The target is the delta subunit of an NAD-dependent formate dehydrogenase from Vibrionaceae.

Target sequence: MDGEHHRNERLFVMANQIAENLAHGRSEQETVEDVASHIRRFWSLDMKQSLFEGLGKDVLNPIAEKATGLLAKEYRLKAG

Starting nanobody (VHH), numbered sequentially along the chain: EVQLVESGGGLVQPGGSLRLSCAASGFISSLLSVGWFRQAPGQEREFVALIQGLVDFTDYSDSAKGRFTISRDNAKNTVYLQMNSLKPEDTGVYFCAADAVRRSSGGSGISFYWGQGTQVTVSS

Structure prediction before any mutation:
Amino acid sequence: MDGEHHRNERLFVMANQIAENLAHGRSEQETVEDVASHIRRFWSLDMKQSLFEGLGKDVLNPIAEKATGLLAKEYRLKAG
Amino acid sequence: EVQLVESGGGLVQPGGSLRLSCAASGFISSLLSVGWFRQAPGQEREFVALIQGLVDFTDYSDSAKGRFTISRDNAKNTVYLQMNSLKPEDTGVYFCAADAVRRSSGGSGISFYWGQGTQVTVSS
Repeated sequence: MDGEHHRNERLFVMANQIAENLAHGRSEQETVEDVASHIRRFWSLDMKQSLFEGLGKDVLNPIAEKATGLLAKEYRLKAG
Repeated sequence: EVQLVESGGGLVQPGGSLRLSCAASGFISSLLSVGWFRQAPGQEREFVALIQGLVDFTDYSDSAKGRFTISRDNAKNTVYLQMNSLKPEDTGVYFCAADAVRRSSGGSGISFYWGQGTQVTVSS
């Protein structure tokens, strides 16, 4: 297992932890928006691209998956 | 509330070094991330470096890789940006920013904070 796979696994864990820390007493939609906003603000393009590779791979919890999906759509629109 | 205060900016020649500090004050119960951003005149603020959740994970923009190092001193509630091999294109106002997890009876959320900025000028 190379360093890129280990780094990607850490990014998936971090996204899940962020979602878990924010998933209290509010709607899923509000939590998804906060997670997406955090990643948009602080994660580099390389980190986001690595995170997008986790979509559909059962490595992201439901909130992190939805937040990552929103960001992936935004990235494709800006790149297009 | 949390206040972030940057320091360490100044005028330096190309090839020189500076160390920026971001000192956090107020109630810091849980910082999710601290990042450095910069803004040159007439440009949008851009990402420079990230330290995640005051844990052992850092990342950098392409322009910062190999030249800049982000680090933290938990005892002082301070995050540093060591900038080496500075170039004129590094000139700008450098801001630190943080997301903090806030917890209340109504649930968790994120509170986002900017510092005031510190000027870095790289010129001969």

However plausible, the structures and binding effects described here are computed predictions, not measurements.

## Trial 1: D56N

D56N, in CDR2, is predicted to diminish binding relative to the starting design, which remains the parent, the best design so far. Binder D56 hydrogen-bonds to target R10 through a backbone interaction, whereas the variant cannot be placed reliably on the target. Asparagine could make the same bond, so the cost may come from losing a negative charge near the arginine.

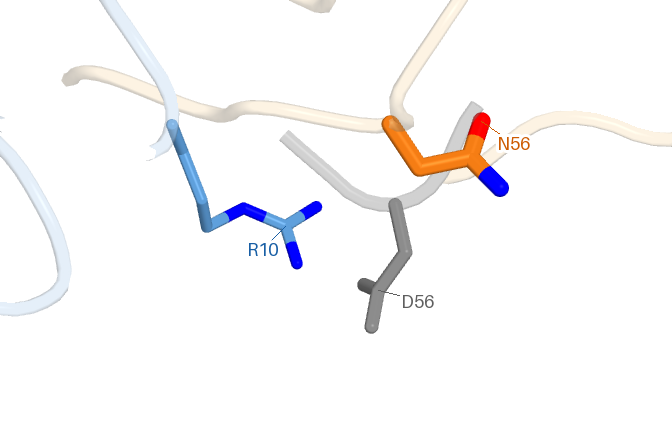
D56N beside target R10, with the old side chain in gray, the new one in orange and the target in blue. The close-ups each come from a single predicted structure, whose polar contacts are dashed; the text goes by what most predictions agree on, which may be fewer bonds.

## Trial 2: F112M

The CDR3 edit F112M is predicted to diminish binding and is dropped. The parent's phenylalanine rests against target R41 and F42; with methionine, the arrangement of the complex is uncertain. A flexible, nonpolar chain perhaps gives up the ring's flat packing surface without offering the arginine anything in return.

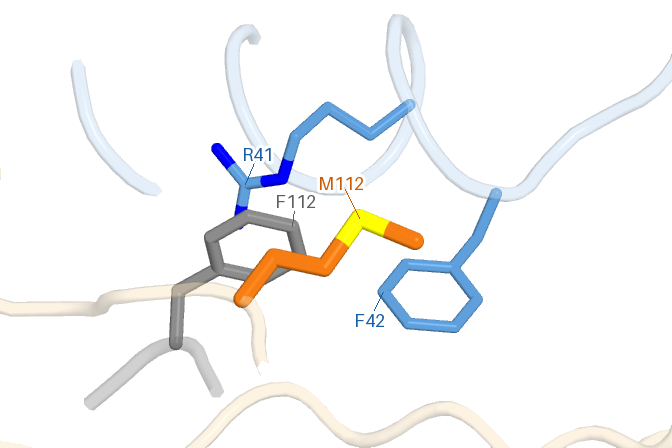
F112M, shown with target R41 and F42.

## Trial 3: F112E

F112E is predicted to boost binding, and this variant becomes the parent. Glutamate gives up the ring's contact with target F42 but still lies along target R41, now forming a salt bridge with it. Elsewhere, binder Q52 gains a hydrogen bond to target W43, and binder F57 reaches target R10. Pairing with the arginine's charge appears to be worth more here than aromatic packing.

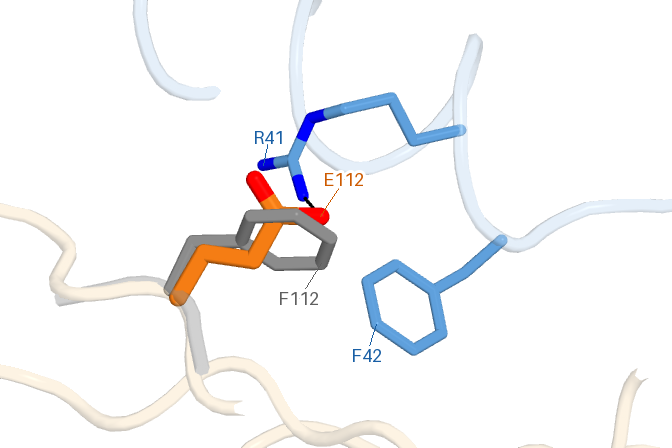
F112E next to target R41 and F42.

## Trial 4: A98L

With A98L in CDR3, predicted binding is sharply diminished, so alanine stays. Its methyl-sized side chain belongs to a residue that only grazes target F42, and the leucine variant yields no dependable model of the complex. There may be too little room for a branched chain between binder A97 and D99, which both contact that ring.

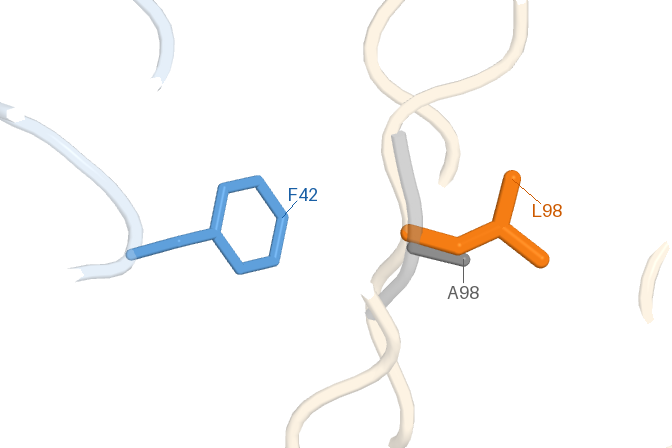
A98L in the vicinity of target F42.

## Trial 5: L32Y

L32Y, in CDR1, is predicted to diminish binding greatly and is not kept. Leucine sits against target H38 in the parent, while the tyrosine variant has no well-defined placement. The longer, rigid ring and its hydroxyl may not fit a space that accommodates an aliphatic chain.

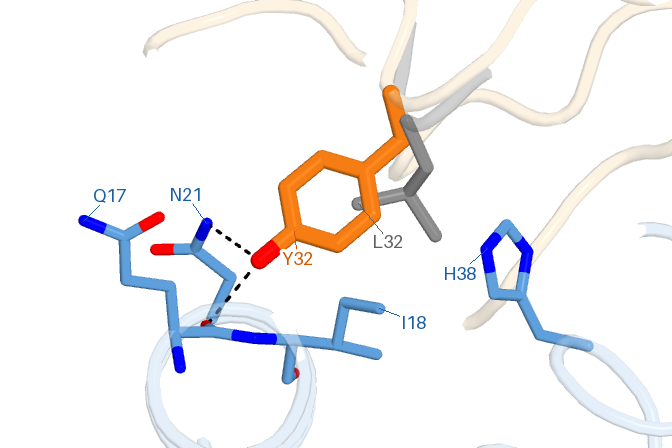
L32Y with target Q17, I18, N21 and H38.

## Trial 6: S33A

A boost in binding is predicted for S33A, and this CDR1 edit joins F112E in the parent. Serine hydrogen-bonds to target H38 and contacts target F42; alanine only brushes them. Binder R103 also loses its hydrogen bond to the backbone of target N21. These losses do not explain the improvement, although a partly buried hydroxyl can cost more in shed water than its bond repays.

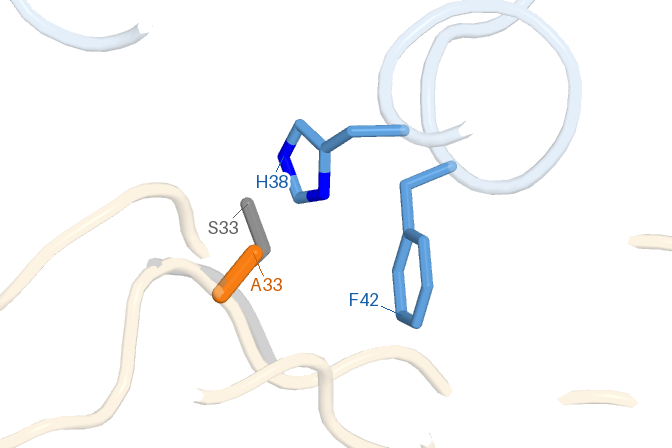
S33A alongside target H38 and F42.

## Trial 7: G35K

The CDR1 edit G35K is predicted to diminish binding severely, and the parent stands. Glycine hardly reaches target F42, whereas lysine lies against it and hydrogen-bonds to the backbone of target R41. Binder A33 and I110 gain packing, but framework F37 and F47 lose target F42 and S44, respectively, and binder Q52 loses a hydrogen bond to target H38. The long side chain probably wedges the framework away from the target.

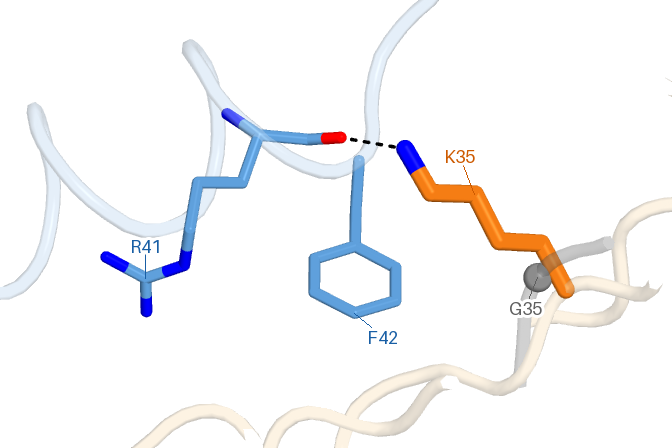
G35K, drawn with target R41 and F42.

## Trial 8: D99G

D99G, in CDR3, is predicted to diminish binding by a wide margin and is discarded. The aspartate hydrogen-bonds to target H38, forms a salt bridge with target R41 and nestles against target H38 and F42. With glycine, the complex cannot be modelled with confidence. Removing the side chain likely takes away a polar anchor and may also loosen the loop.

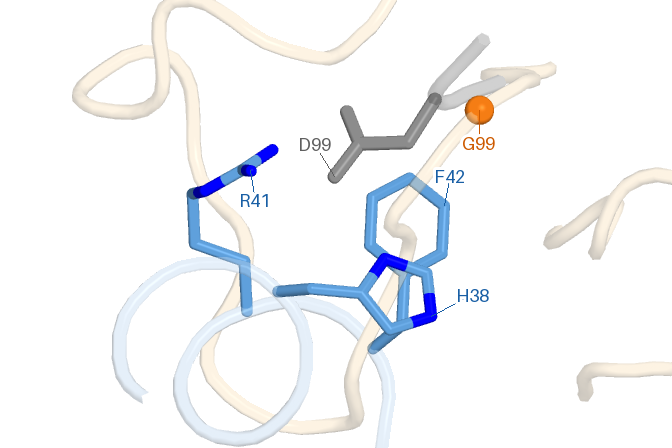
The D99G variant laid onto the parent's pose, with target H38, R41 and F42.

## Trial 9: G107L

Predicted binding diminishes with G107L, so CDR3 keeps its glycine. That residue skims target H24, G25 and R26, and leucine makes fuller contact with the last two. However, binder Q52 loses its hydrogen bonds to target H38 and W43, and framework K65 loses its salt bridge with target D46. The local gain may come at the price of shifting the nanobody as a whole.

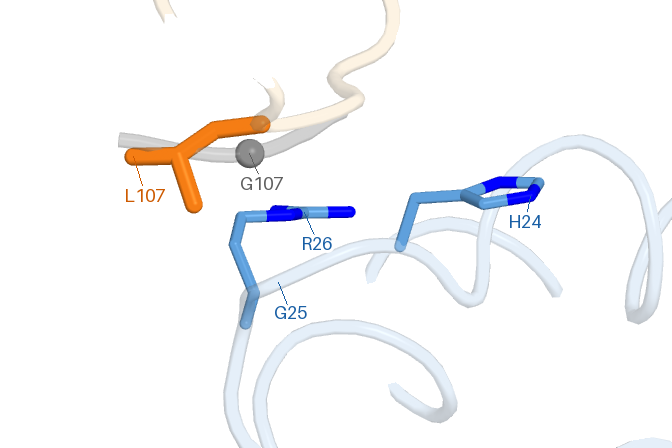
G107L near target H24, G25 and R26.

## Trial 10: Q52S

Q52S, in CDR2, is predicted to boost binding and is carried forward, making the parent S33A/Q52S/F112E. Glutamine leans on target M14 and hydrogen-bonds to target H38 and W43; serine retains only a faint contact with the methionine. Binder D56 gains a backbone hydrogen bond with target R10, while binder F57 loses touch with that arginine. The contacts give no clear reason for the gain, though a shorter side chain may let CDR2 settle more comfortably.

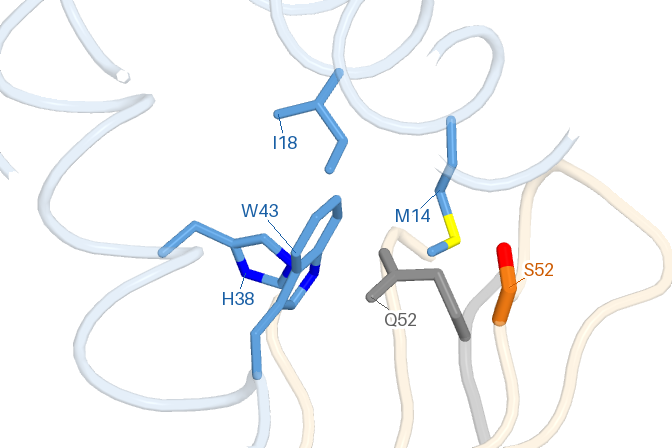
Q52S among target M14, I18, H38 and W43.

## Trial 11: S108G

S108G leaves predicted binding about the same, and the parent is unchanged. This CDR3 serine contacts target L22, pairs backbone to backbone with target H24 and has a backbone hydrogen bond with target R26. Glycine keeps only a glancing contact with that arginine. New packing, of binder L32 on target L22 and binder I110 on target H38, may make up the difference.

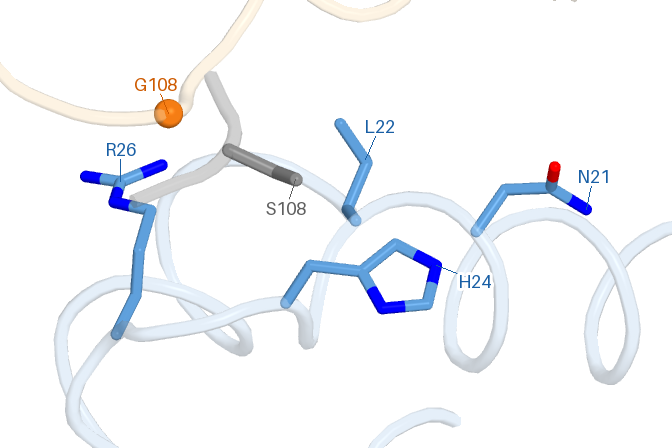
S108G with target N21, L22, H24 and R26.

## Trial 12: L32I

Little change in binding is predicted for L32I, which is not adopted. Isoleucine preserves leucine's contact with target H38 and adds target I18, while binder T58 loses a backbone hydrogen bond to target R7 and binder D59 loses its packing there. Taken with L32Y, this suggests that the position accepts different branching as long as the side chain stays aliphatic and similar in size.

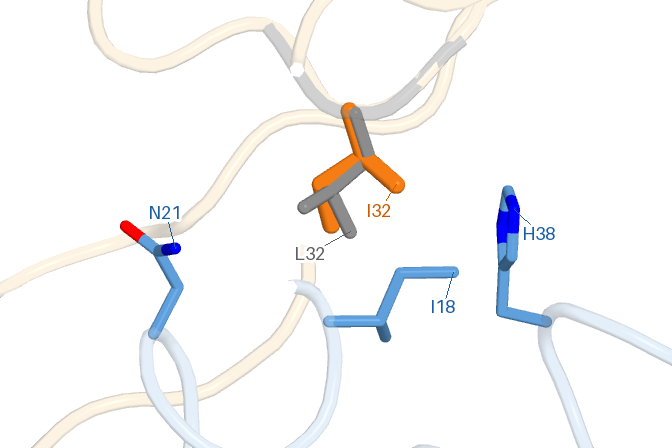
L32I beside target I18, N21 and H38.

## Trial 13: G35Y

G35Y is predicted to diminish binding strongly, so glycine remains. Tyrosine presses against target F42, which glycine scarcely meets, but binder L50 loses that ring and binder L32 loses target H38. Other contacts rearrange, with binder F57 trading target R7 for R10. Since lysine and tyrosine differ so much in chemistry, their shared bulk is the likelier problem.

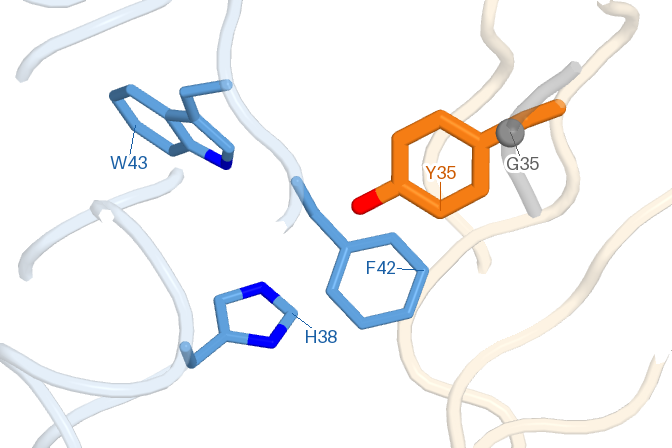
G35Y, shown with target H38, F42 and W43.

## Trial 14: S108R

With S108R, binding is predicted to hold roughly steady, and serine is retained. Arginine keeps the contact with target L22 and the backbone bonds to target H24 and R26. It adds packing against that histidine and a hydrogen bond to the backbone of target N21, while binder L32 loses target H38. The additions may be offset by this loss, or be too exposed to water to count for much.

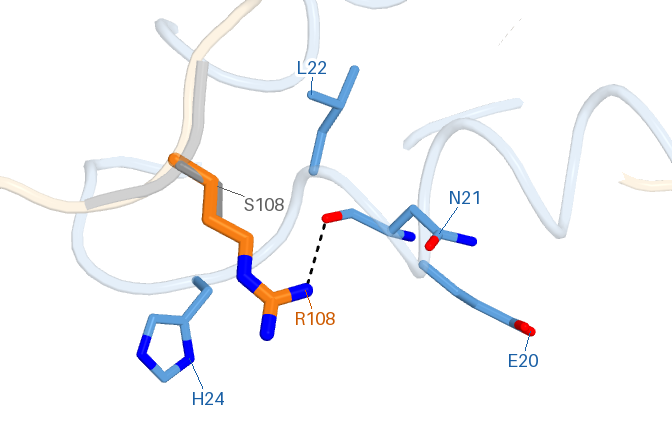
S108R alongside target E20, N21, L22 and H24.

## Trial 15: E112T

E112T makes no appreciable difference to predicted binding, and the parent keeps glutamate. Threonine replaces the salt bridge and packing at target R41 with a hydrogen bond, and binder S52 gains contact with target M14. A full charge therefore seems dispensable. What glutamate and threonine share, and phenylalanine and methionine lack, is a side-chain oxygen to offer the arginine.

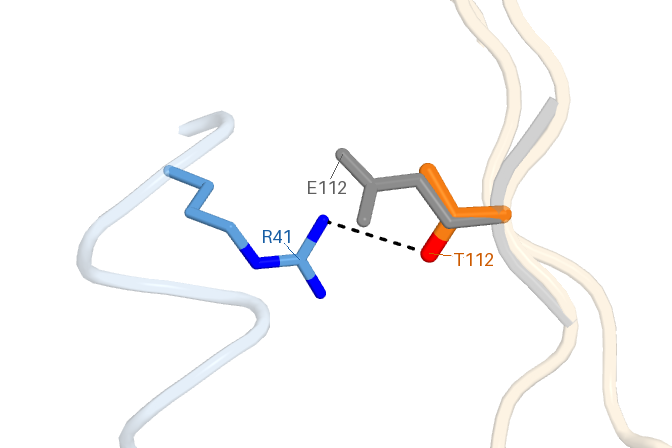
E112T next to target R41.

## Trial 16: F57Q

The CDR2 edit F57Q is predicted to diminish binding and is set aside. Phenylalanine spans target R7, L11, M14 and M47. Glutamine keeps target L11 and M14 and hydrogen-bonds to target R10, but lets go of the others, and binder T58 loses its backbone bond to target R7. This largely hydrophobic patch seems better covered by a broad ring than by a polar amide.

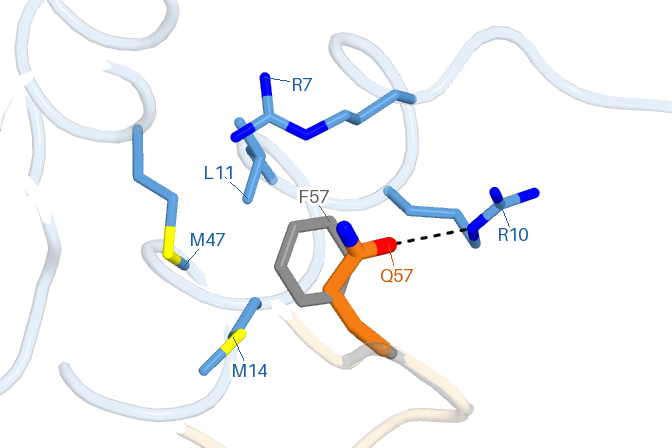
F57Q amid target R7, R10, L11, M14 and M47.

## Trial 17: D99F

Binding is predicted to diminish steeply with D99F, and aspartate stays. Phenylalanine still lies against target H38 and F42, but cannot supply the hydrogen bond to the histidine or the salt bridge with target R41. Surrounding packing also reshuffles, with binder L32, L50 and F57 losing contacts as others gain them. Together with D99G, this points to a need for the compact carboxylate that filling the space does not meet.

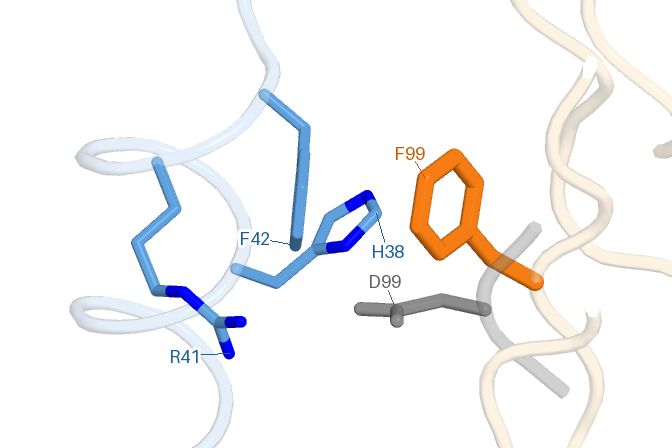
D99F with target H38, R41 and F42.

## Trial 18: S108H

S108H is predicted to leave binding essentially unchanged and is not carried forward. Like arginine, histidine preserves serine's contacts, adds packing on target H24 and hydrogen-bonds to the backbone of target N21. Binder L32 again loses target H38. With glycine, serine, arginine and histidine all faring alike, side-chain identity appears to matter little here.

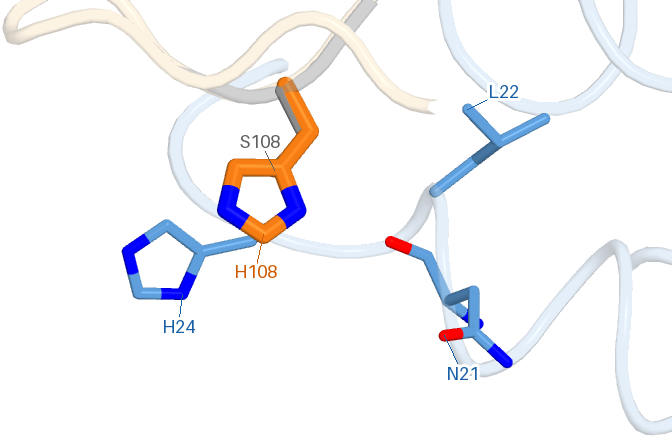
S108H near target N21, L22 and H24.

## Trial 19: R103K

For R103K, in CDR3, predicted binding is about level with the parent, which is retained. Arginine hydrogen-bonds to the backbone of target N21, whereas lysine finds no lasting partner on the target. That bond probably contributes little, consistent with its loss in the S33A trial.

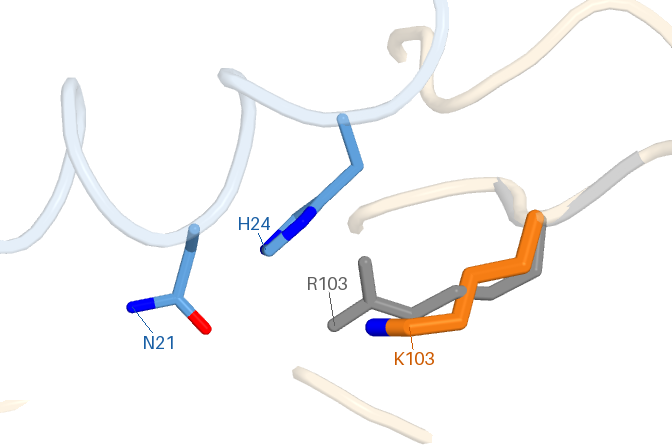
R103K, drawn with target N21 and H24.

## The best design and what the target favors

The best design is S33A/Q52S/F112E. Together these edits are predicted to boost binding greatly over the start, and the interface is modelled with confidence.

Final sequence: EVQLVESGGGLVQPGGSLRLSCAASGFISSLLAVGWFRQAPGQEREFVALISGLVDFTDYSDSAKGRFTISRDNAKNTVYLQMNSLKPEDTGVYFCAADAVRRSSGGSGISEYWGQGTQVTVSS

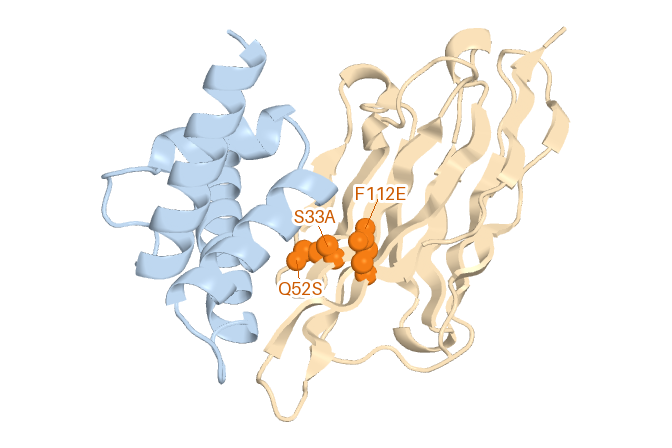
The final complex, with the target in pale blue, the binder in pale orange and the side chains changed by S33A/Q52S/F112E as orange spheres.

The predictions favor a binder that meets the target's helical H38, R41 and F42 with well-placed polar groups surrounded by nonpolar packing. Binder D99 appears central, since neither glycine nor phenylalanine can stand in for it. Binder position 112 does best with a polar partner for target R41, either glutamate or threonine. Around these, binder F37, L50 and A97 contact target F42, and leucine or isoleucine at binder position 32 suits target H38.

At the patch formed by target R7, L11, M14 and M47, the predictions favor the aromatic ring of binder F57. Acidic residues flank it: binder D56 is preferred to asparagine near target R10, and binder D59, never varied, forms a salt bridge with target R7. Binder V101 and I110, also untested, cover target L22, while binder positions 103 and 108 tolerate the edits tried.

Elsewhere on the binder, the predictions favor small residues: alanine at 33 and 98, serine at 52, and glycine at 35 and 107. They argue most strongly against losing D99, placing tyrosine at 32, or adding bulk at 35 or 98 near target F42, where a new local contact can come with the loss of packing around it.